The target is 3-deoxy-D-manno-octulosonate 8-phosphate phosphatase KdsC, a bacterial enzyme.

Target sequence: MQSIKLMIIDVDGTLTDGGIYYDNFGNELKKFCTRDAAGFFAASKCGIKIMVLTGRACQATQRRMKELNVDYVEQGVKDKFAFINEFLNKNKINYSEVGYIGDDLNDLYLMHVIGYKACPNDSCREIKEVCDYISPINGGSGAVRDIIEHYLRKNGLWNDAINQIYLAGI
Starting binder sequence: MERFEIEDPFYDPDNGEYYSARVRYNDDTIYFIDFPKKEIEDLSEEERLERVREIMEELLAAEQ

The predicted pose of the binder on its target:
């Protein structure tokens, strides 16, 4: 059973459905699933640090991650592996203590070296083949919530986290 | 009539180039729309909200 200190989560295709949406005036829109929030809060309650890591950058992502109290919001990252390698060395975190939730082939090398790997249902075959858990839910529809919940339940942590967050004082 | 609710005032970070509007669509979905500040900074709050409604109506019509 992996002991995870840091959970790294991709945005496009994982927290979203992978669509890039623009209105008729060129404004960018991001669509998120509300159910993911409880997963973020539960992981944080369990002492797991959360990093959102994405090659794109937009204010919508920044605002959503702020309301979810994400520990690290890293946008505009061109080389995810180089970034994570430096981050882990600086913070004295082993790859075995890291979880990754991602859906795209550009994440494949990073996912091979990470201790815990999971993906949404609509991830490609190559990603699914390296994962410890494949959510039955698509990206942008609650897959990240399902993955975090499954991990925490498997480690006996979910119920206590939810009780502390939503049933405090009972 | 409205299939969505604009839930928050426009988010205006100190050094951002965009306002971000938060819009709930049904129980499961939240949209965030990034507006260039230059395009809307002179609009009243009511005018900004109407711009968001127009965008959402076009988005949802296109998804029919």
């Amino acid at each position: 059973m992996q002991s995870i200190k840091l959970m790294i989560i991709d945005v496009d295709g994982t927290l979203t459905d992978g669509g890039i949406y623009y209105d008729n005036f060129g404004n960018e829109l991001k669509k998120f699933c509300t159910r993911d929030a409880a997963g973020f809060f539960a992981a944080s309650k369990c002492g797991i640090k959360i990093m959102v890591l994405t090659g794109r950058a937009c204010q919508a992502t920044q605002r959503r991650m702020k309301e979810l109290n994400v520990d690290y919001v890293e946008q505009g990252v061109k080389d995810k592996f180089a970034f994570i390698n430096e981050f882990l060395n600086k913070n004295k975190i082993n790859y075995s203590e890291v979880g990754y939730i991602g859906d795209d082939l550009n994440d494949l090398y990073l996912m091979h070296v990470i201790g815990y790997k999971a993906c949404p249902n609509d991830s490609c075959r190559e990603i699914k083949e390296v994962c410890d858990y494949i959510s039955p839910i698509n990206g942008g529809s609650g897959a990240v919530r399902d993955i975090i919940e499954h991990y925490l339940r498997k480690n006996g942590l979910w119920n206590d986290a939810i009780n502390q967050i939503y049933l405090a004082g009972i | 009539m409205e299939r969505f609710e604009i839930e928050d005032p426009f988010y205006d970070p100190d050094n951002g180039e965009y306002y971000s509007a938060r819009v709930r669509y049904n129980d499961d979905t939240i949209y965030f729309i990034d507006f260039p500040k230059k395009e809307i900074e002179d609009l009243s709050e009511e005018e900004r909200l109407e711009r968001v409604r127009e965008i959402m109506e076009e988005l949802l019509a296109a998804e029919q």

Every structure and every binding effect described here was computed, not measured in a laboratory.

### Step 1: E39Q and E54L

E39 sat in a binder loop, at the margin of contact with the target's N27. E54, on helix 1, had no steady contact with the target. Evaluated together, E39Q and E54L gave a binder predicted to bind more strongly than the incumbent, the best design so far (here, the starting one). It became the new incumbent. The side chain of Q39 now hydrogen-bonded to N27, while L54 still touched nothing steadily. A neutral amide probably suits N27 better than a charged acid, though the share of E54L was not isolated.

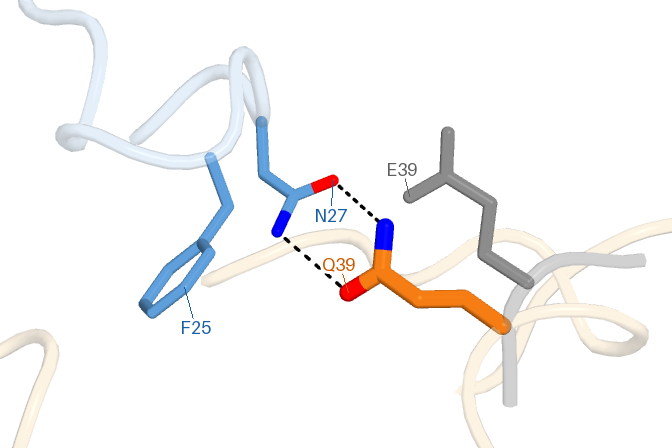
E39Q in the binder, near target residues F25 and N27; the old side chain is gray, the new one orange and the target's residues blue. Here and below, any dashes link polar atoms that lie close in one sampled model; the discussion ignores those that don't recur across predictions.

### Step 2: I30Y and F32K

Both positions lay on strand 3 of the binder. I30 paired backbone to backbone with the target's F32 and rested against T34. The binder's F32 paired the same way with K30, and its ring covered the target's F32, A60, R63, R64 and E67. With I30Y and F32K in place, the binder was predicted to underperform the incumbent by a wide margin, and the incumbent stayed. The model gave no trustworthy placement, so there were no new contacts to read. K32 would have brought a positive charge towards R63 and R64, a likely source of repulsion, but I30Y may have contributed too.

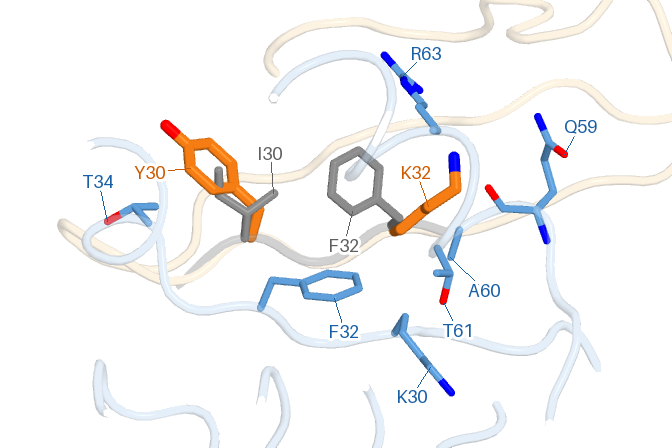
I30Y and F32K, laid onto the earlier design's pose, with target residues K30, F32, T34, Q59, A60, T61 and R63.

### Step 3: Y11W and T29V

Y11, in a loop, touched the target's R63. T29, on strand 3, lay against K31. Mutant Y11W with T29V: target binding was predicted to be preserved, about level with the incumbent, and neither mutation was carried forward. W11 touched Q62 and K66 as well as R63, V29 kept K31, and the unchanged S20 gained contact with Q59. The contacts do not explain why this wider reach brought no predicted gain.

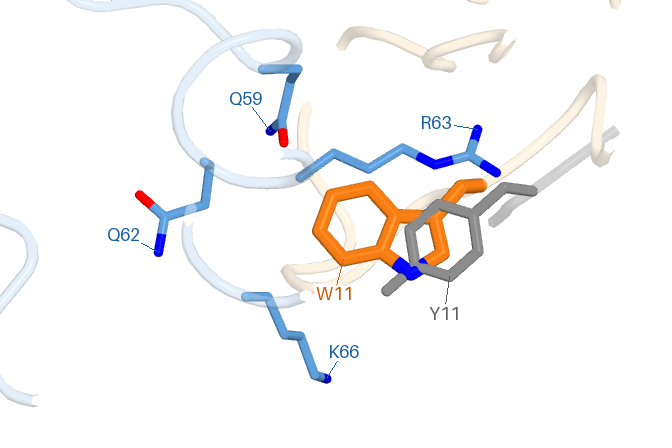
Y11W in the binder, near target residues Q59, Q62, R63 and K66.

### Step 4: R22H and Y31D

R22, on strand 2, formed a salt bridge with the target's E67, although it also sat close to the like-charged R64. Y31, on strand 3, packed against K31. Evaluated with both R22H and Y31D, this binder was predicted to bind far more weakly than the incumbent, which was kept. Its pose was too uncertain to show what the new residues did. Histidine, usually neutral, would probably pair less well with E67, and aspartate would give up the aromatic ring beside K31. The two effects cannot be separated.

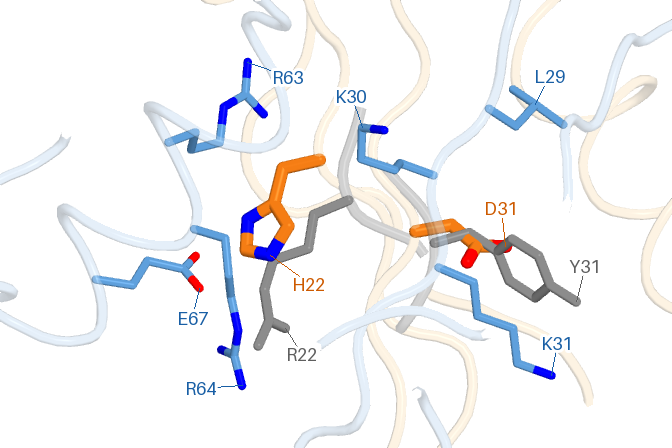
R22H and Y31D in the binder, near target residues L29, K30, K31, R63, R64 and E67.

### Step 5: I30L and F32Y

These mutations returned to the middle of strand 3, where I30 paired with the target's F32 and touched T34, while the binder's F32 paired with K30 and covered F32, A60, R63, R64 and E67. With I30L and F32Y in place, the binder was predicted to outperform the incumbent, and it took over that role. L30 kept both of its predecessor's contacts. Y32 kept all of the phenylalanine's and added a side-chain hydrogen bond to E67. Nearby, R22 now sat close to R63 rather than R64. The likely benefit of tyrosine was an added polar group on a retained ring, though I30L was not tested apart.

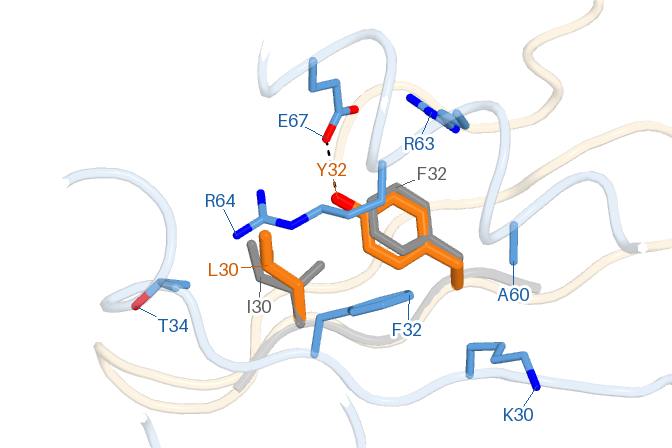
I30L and F32Y in the binder, near target residues K30, F32, T34, A60, R63, R64 and E67.

### Step 6: D27W, T29S, D34N and I55V

D27, in a loop, hydrogen-bonded to the target's T34 through its backbone. On strand 3, T29 touched K31, and D34 paired its backbone with E28 while its side chain hydrogen-bonded to the backbone of Q59 and A60. I55, on helix 1, packed against D23 and F25. Mutant D27W, T29S, D34N and I55V: target binding was predicted to be diminished, and the incumbent stayed. W27 was left at the margin of T34, and N34 kept only its packing on Q59. S29 held K31, V55 added L29, and the binder's D28 gained contact with R35. The lost hydrogen bonds at positions 27 and 34 probably mattered, but no single mutation can be blamed.

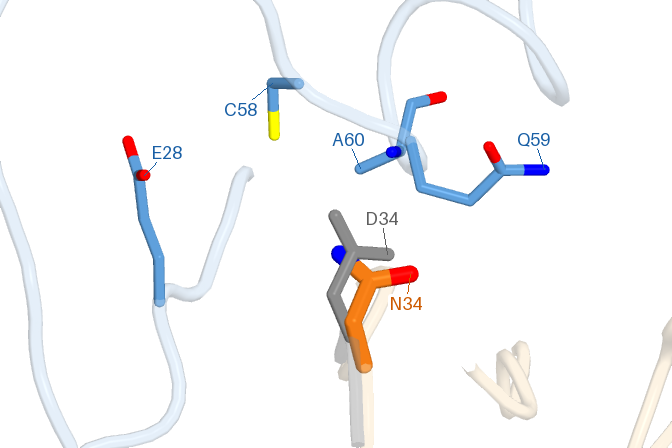
D34N in the binder, near target residues E28, C58, Q59 and A60.

### Step 7: Y11H and Y31E

In the incumbent, Y11 packed against the target's R63 and hydrogen-bonded to K66 with its side chain. Y31 packed against L29 and K31. Evaluated with Y11H and Y31E, this binder was predicted to bind more weakly than the incumbent, which remained in place. H11 kept R63 but lost K66. E31 kept K31, lost L29, and hydrogen-bonded to the backbone of K30. The binder's E63 gained a salt bridge with K31, while D8 lost a backbone hydrogen bond to R63. The new polar contacts probably did not repay the loss of tyrosine's larger, aromatic surface.

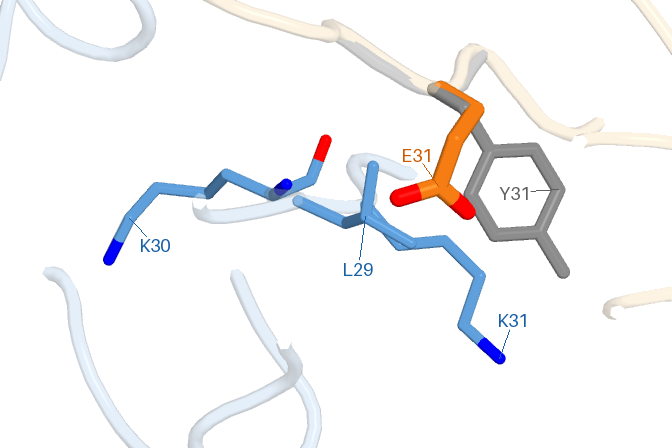
Y31E in the binder, near target residues L29, K30 and K31.

### Step 8: L30A, I33R, Q39N and R51H

L30 paired with the target's F32 and touched T34. I33, also on strand 3, packed against L29. Q39 hydrogen-bonded through its side chain to N27 and to the backbone of F25, and R51, on helix 1, packed against F25. With L30A, I33R, Q39N and R51H in place, the binder was predicted to underperform the incumbent by a large margin, so none was kept. No reliable interface was modelled. Putting a charged arginine where isoleucine met the nonpolar L29 was probably unfavorable, but any of the four could have contributed.

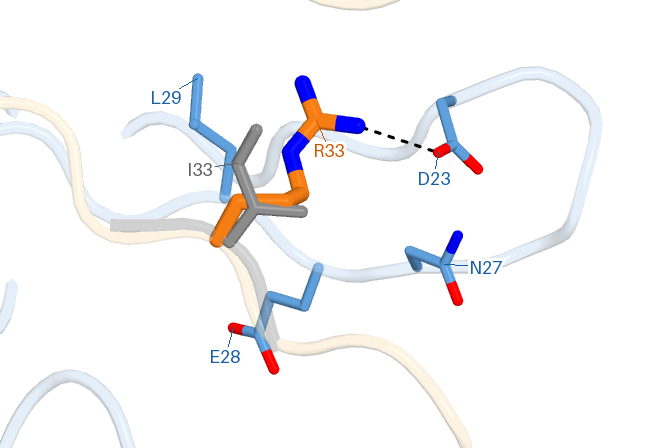
I33R in the binder, near target residues D23, N27, E28 and L29.

### Step 9: L30Y and Y32S

L30 still held its backbone pairing with the target's F32 and its contact with T34. Y32 paired with K30, covered F32, A60, R63, R64 and E67, and hydrogen-bonded to E67. Mutant L30Y with Y32S: target binding was predicted to be greatly diminished, and the incumbent was unchanged. Again the new side chains could not be placed with confidence. Serine is polar like tyrosine but far too small to cover the same surface, which probably hurt. The effect of L30Y remained unresolved.

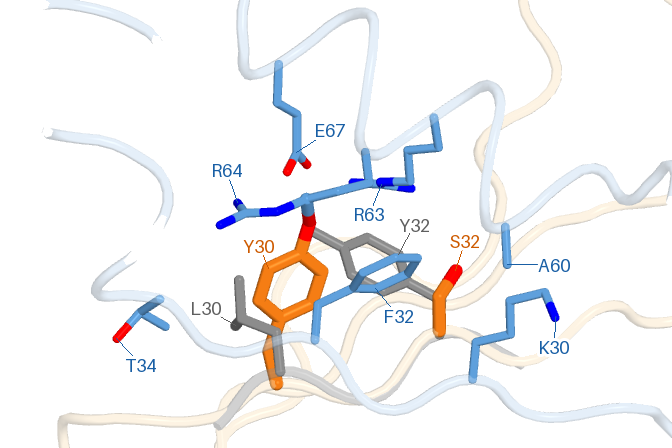
L30Y and Y32S in the binder, near target residues K30, F32, T34, A60, R63, R64 and E67.

### Step 10: Y31W and D34P

Y31 packed against the target's L29 and K31. D34 paired its backbone with E28, hydrogen-bonded through its side chain to the backbone of Q59 and A60, and packed against both. Evaluated with Y31W and D34P, this binder was predicted to bind more strongly than the incumbent and replaced it. W31 reached Y21 and K30 as well as L29 and K31. P34 lost the hydrogen bonds and A60 but packed on E28, L29 and Q59. Elsewhere, D14 formed a salt bridge with K66, Y18 touched Q59, and Y32 hydrogen-bonded to R64. The larger aromatic surface of tryptophan may have outweighed what D34 gave up, though the pair was not split.

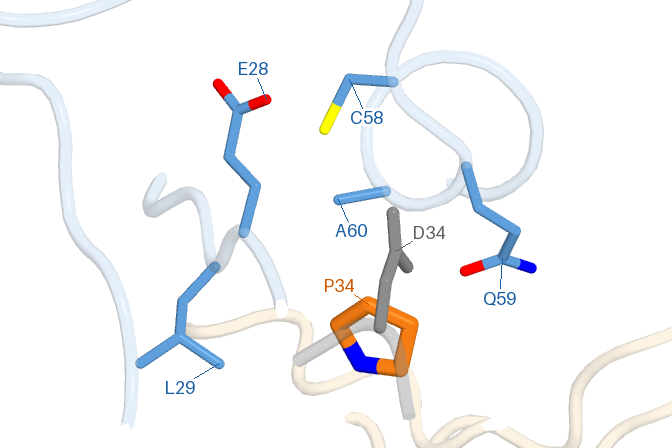
D34P in the binder, near target residues E28, L29, C58, Q59 and A60.

### Step 11: W31Q and Q39M

W31 packed against the target's Y21, L29, K30 and K31. Q39, in its loop, hydrogen-bonded to N27 and to the backbone of F25. With W31Q and Q39M in place, the binder was predicted to fall far short of the incumbent, which was retained. Q31 kept K31 and hydrogen-bonded to the backbone of K30, but lost Y21 and L29. M39 packed on F25 without hydrogen bonds. Y18 lost Q59, Y32 lost its hydrogen bond to R64, and the backbone hydrogen bond to T34 passed from D27 to D28. Losing tryptophan's broad surface was probably costly, with Q39M a possible second cause.

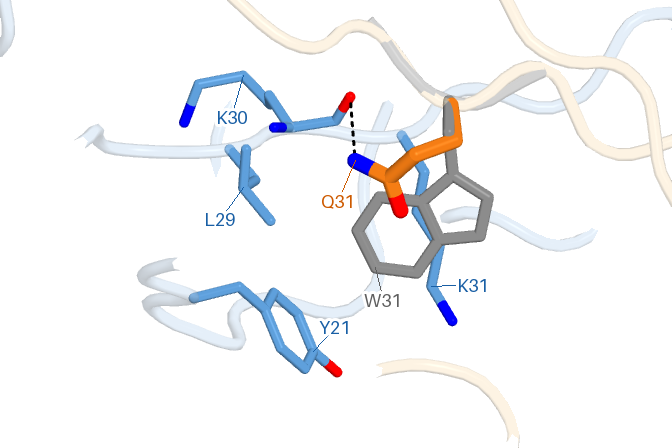
W31Q in the binder, near target residues Y21, L29, K30 and K31.

### Step 12: Q39M and E58D

Q39 made the same two side-chain hydrogen bonds, to N27 and to the backbone of F25. E58, on helix 1, hydrogen-bonded to the target's N24. Mutant Q39M with E58D: target binding was predicted to be diminished, and the incumbent held. M39 packed on F25 but lost both hydrogen bonds, while D58 kept its bond to N24. Methionine cannot replace glutamine's polar contacts, so Q39M is the likelier cause, though not a proven one.

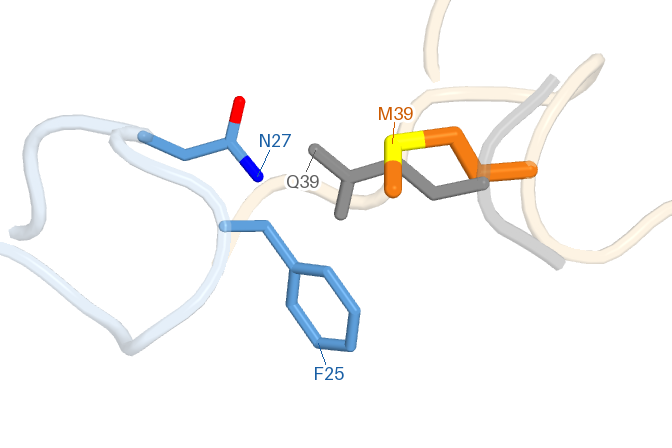
Q39M in the binder, near target residues F25 and N27.

### Step 13: S20I, F35I, E58Q and L59V

S20, on strand 2, hydrogen-bonded to the target's R63 through both backbone and side chain. F35, on strand 3, was at the margin of N27. On helix 1, E58 hydrogen-bonded to N24 and L59 packed on L29. Evaluated with S20I, F35I, E58Q and L59V, this binder was predicted to bind more strongly than the incumbent and succeeded it. I20 kept the backbone hydrogen bond and packed on Q59 and R63. Q58 kept its hydrogen bond and also packed on N24, V59 held L29, and I35 made no steady contact. D8 now packed on R63, and E63 packed on and hydrogen-bonded to Y21, while D14 lost K66 and P34 lost E28. The larger side chain at position 20 may have helped, but the gain belongs to the group.

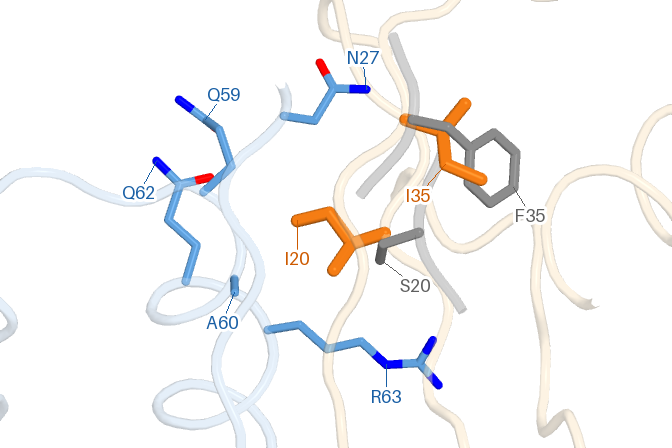
S20I and F35I in the binder, near target residues N27, Q59, A60, Q62 and R63.

### Step 14: Y32I and P34L

Y32 paired with the target's K30, packed on F32, A60, R63, R64 and E67, and hydrogen-bonded to R64 and E67. P34 packed on Q59 and A60. With Y32I and P34L in place, the binder was predicted to underperform the incumbent severely, and the incumbent stayed. I32 kept the backbone pairing and most of the packing, but lost E67 and both side-chain hydrogen bonds. L34 kept its contacts and gained backbone pairing with E28. Elsewhere, L30 exchanged T34 for R64, Y18 lost Q59, and P36 lost N27. Isoleucine's lack of a ring and a polar group is the likely weakness, though P34L was not cleared.

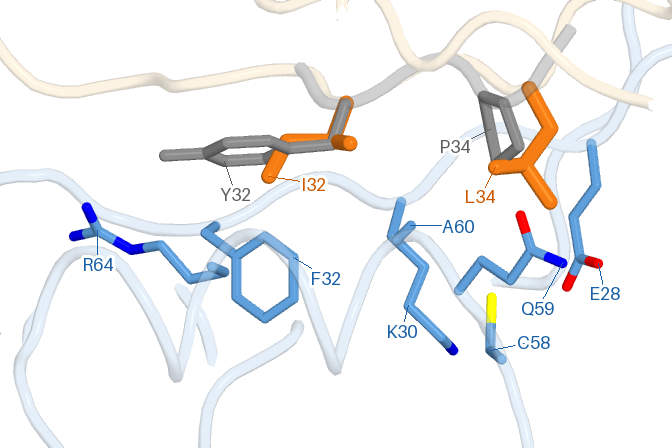
Y32I and P34L in the binder, near target residues E28, K30, F32, C58, Q59, A60 and R64.

### Step 15: T29I and E63L

T29 packed on the target's K31. E63, on helix 1, packed on and hydrogen-bonded to Y21 and formed a salt bridge with K31. Mutant T29I with E63L: target binding was predicted to be preserved, roughly equal to the incumbent, and neither mutation was adopted. I29 kept K31. L63 kept its packing on Y21 but lost the hydrogen bond and salt bridge. Those polar contacts may therefore have counted for little, unless T29I offset their loss.

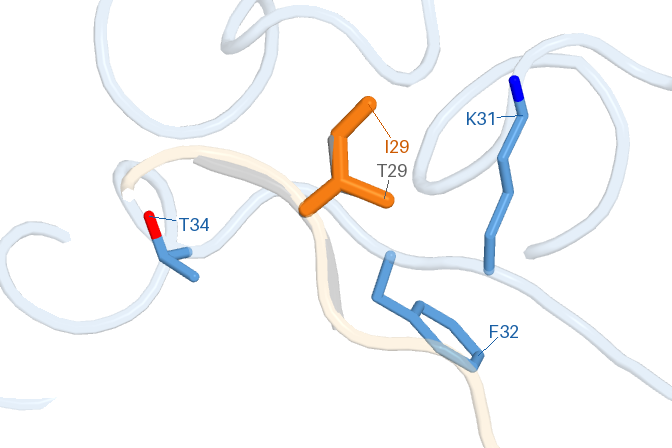
T29I in the binder, near target residues K31, F32 and T34.

### Step 16: E7N, R22E, L30D and E63R

E7, on strand 1, was at the margin of the target's R63. R22 formed a salt bridge with E67 and packed on R63 and E67. L30 paired with F32 and touched T34, and E63 held Y21 and K31. Evaluated with E7N, R22E, L30D and E63R, this binder was predicted to bind far more weakly than the incumbent, which was kept. E22 formed a salt bridge with the target's R63 but now sat close to the like-charged E67. D30 kept its contacts and added a salt bridge with R64. The binder's new R63 kept Y21 but lay close to K31, while N7 made no steady contact. D8 and I20 both lost backbone hydrogen bonds to the target's R63. Repulsion at E67 and K31 probably outweighed the new salt bridges.

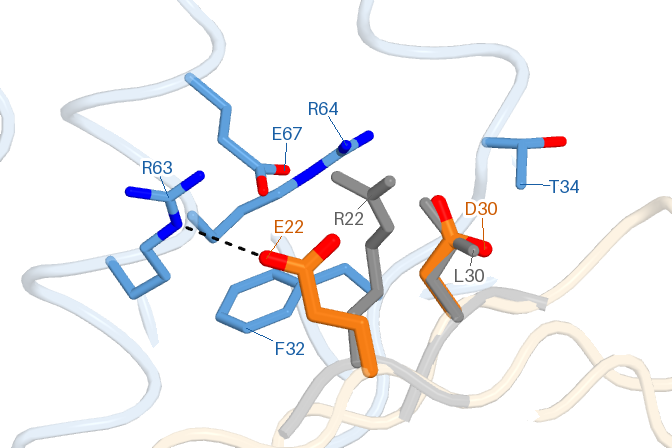
R22E and L30D in the binder, near target residues F32, T34, R63, R64 and E67.

### Step 17: F10E and G16P

Both residues sat in binder loops without steady target contact. With F10E and G16P in place, the binder was predicted to lag far behind the incumbent, so neither was kept. E10 formed a salt bridge with the target's R63, but D8 lost all its contacts there, including its own salt bridge. P16 touched nothing. D14 regained K66, N15 reached Q59, and V59 reached Y21. E10 may simply have displaced D8 at R63, but the contacts do not account for so large a drop.

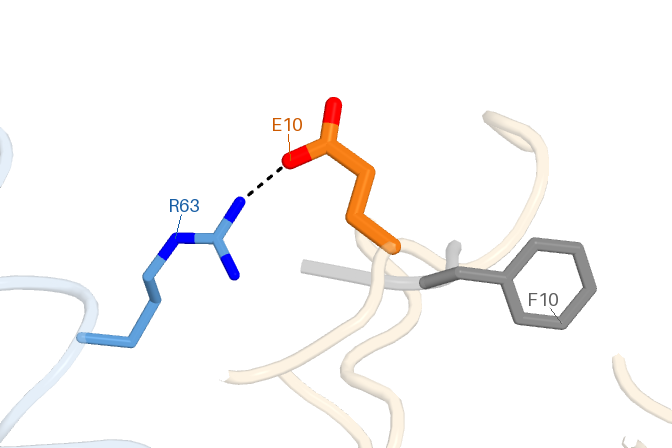
F10E in the binder, near target residue R63.

### Step 18: I20Y and Q39V

I20 packed on the target's Q59 and R63 and hydrogen-bonded to R63 through its backbone. Q39 still held N27 and the backbone of F25. Mutant I20Y with Q39V: target binding was predicted to be sharply diminished, and the incumbent remained. Y20 kept those contacts and added a hydrogen bond to Q59, but V39 made no steady contact. Y18 gained a hydrogen bond to N27, while P34 lost A60, I55 lost F25, and E63 lost its hydrogen bond to Y21. Valine's inability to hydrogen-bond through its side chain probably hurt, though I20Y may share the blame.

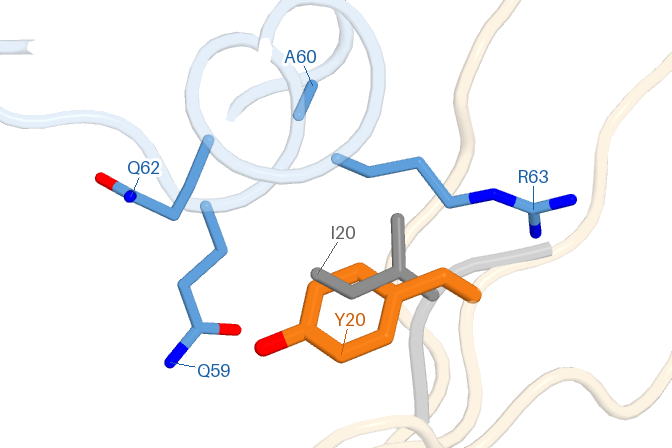
I20Y in the binder, near target residues Q59, A60, Q62 and R63.

### Step 19: P36A and Q58W

P36, on strand 3, packed on the target's N27. Q58 hydrogen-bonded to and packed on N24. Evaluated with P36A and Q58W, this binder was predicted to bind more weakly than the incumbent, and neither mutation was accepted. A36 was left at the margin of N27. W58 kept its contacts with N24 but gained no others, while P34 regained E28. Alanine's smaller size may explain part of the loss; the contacts offer no clear case against W58.

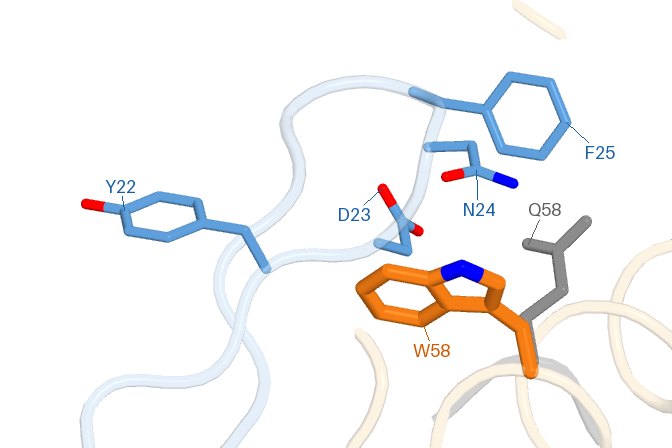
Q58W in the binder, near target residues Y22, D23, N24 and F25.

### The best design

The overall best was the design from step 13, predicted to bind far better than the starting binder. It carried S20I, I30L, Y31W, F32Y, D34P, F35I, E39Q, E54L, E58Q and L59V.

Final binder sequence: MERFEIEDPFYDPDNGEYYIARVRYNDDTLWYIPIPKKQIEDLSEEERLERVRLIMEQVLAAEQ

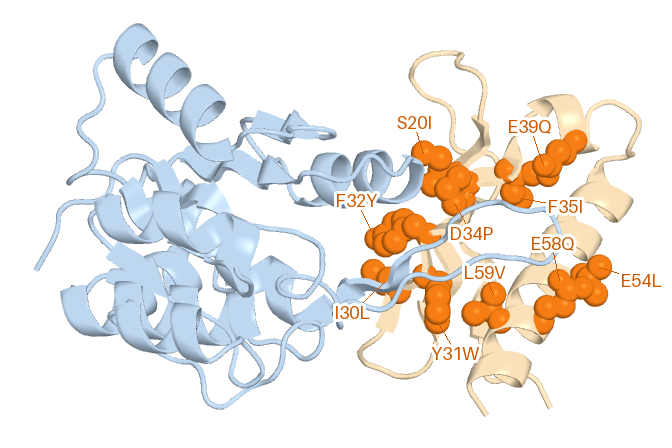
The whole final complex, with the target pale blue, the binder pale orange, and the side chains that differ from the start shown as orange spheres.

### What this target wants from a binder

The predictions favor a binder built around strand 3, which pairs with the target's own strand at K30 and F32. Position 32 called for an aromatic ring, preferably tyrosine, which could cover F32, A60, R63 and R64 and hydrogen-bond to E67. Lysine, serine and isoleucine there all appeared in designs that fell far behind. Position 30 favored leucine or isoleucine; tyrosine, alanine and aspartate appeared only in poor designs. Position 31 favored a large aromatic, with tryptophan reaching Y21, L29, K30 and K31, while aspartate, glutamate and glutamine accompanied losses.

Around this core, position 39 favored glutamine, which could hydrogen-bond to N27 and the backbone of F25. Position 22 favored arginine opposite E67, and position 20 accepted isoleucine beside Q59 and R63. Position 29 was more forgiving, since valine and isoleucine each appeared in designs that held level.

The predictions advise against shrinking the aromatics at 31 and 32, placing nonpolar side chains at 39, or reversing the charge at 22. They also show that a new salt bridge or a wider contact does not guarantee a gain. Because every step combined mutations, these preferences are inferences, and testing single mutations would sharpen them.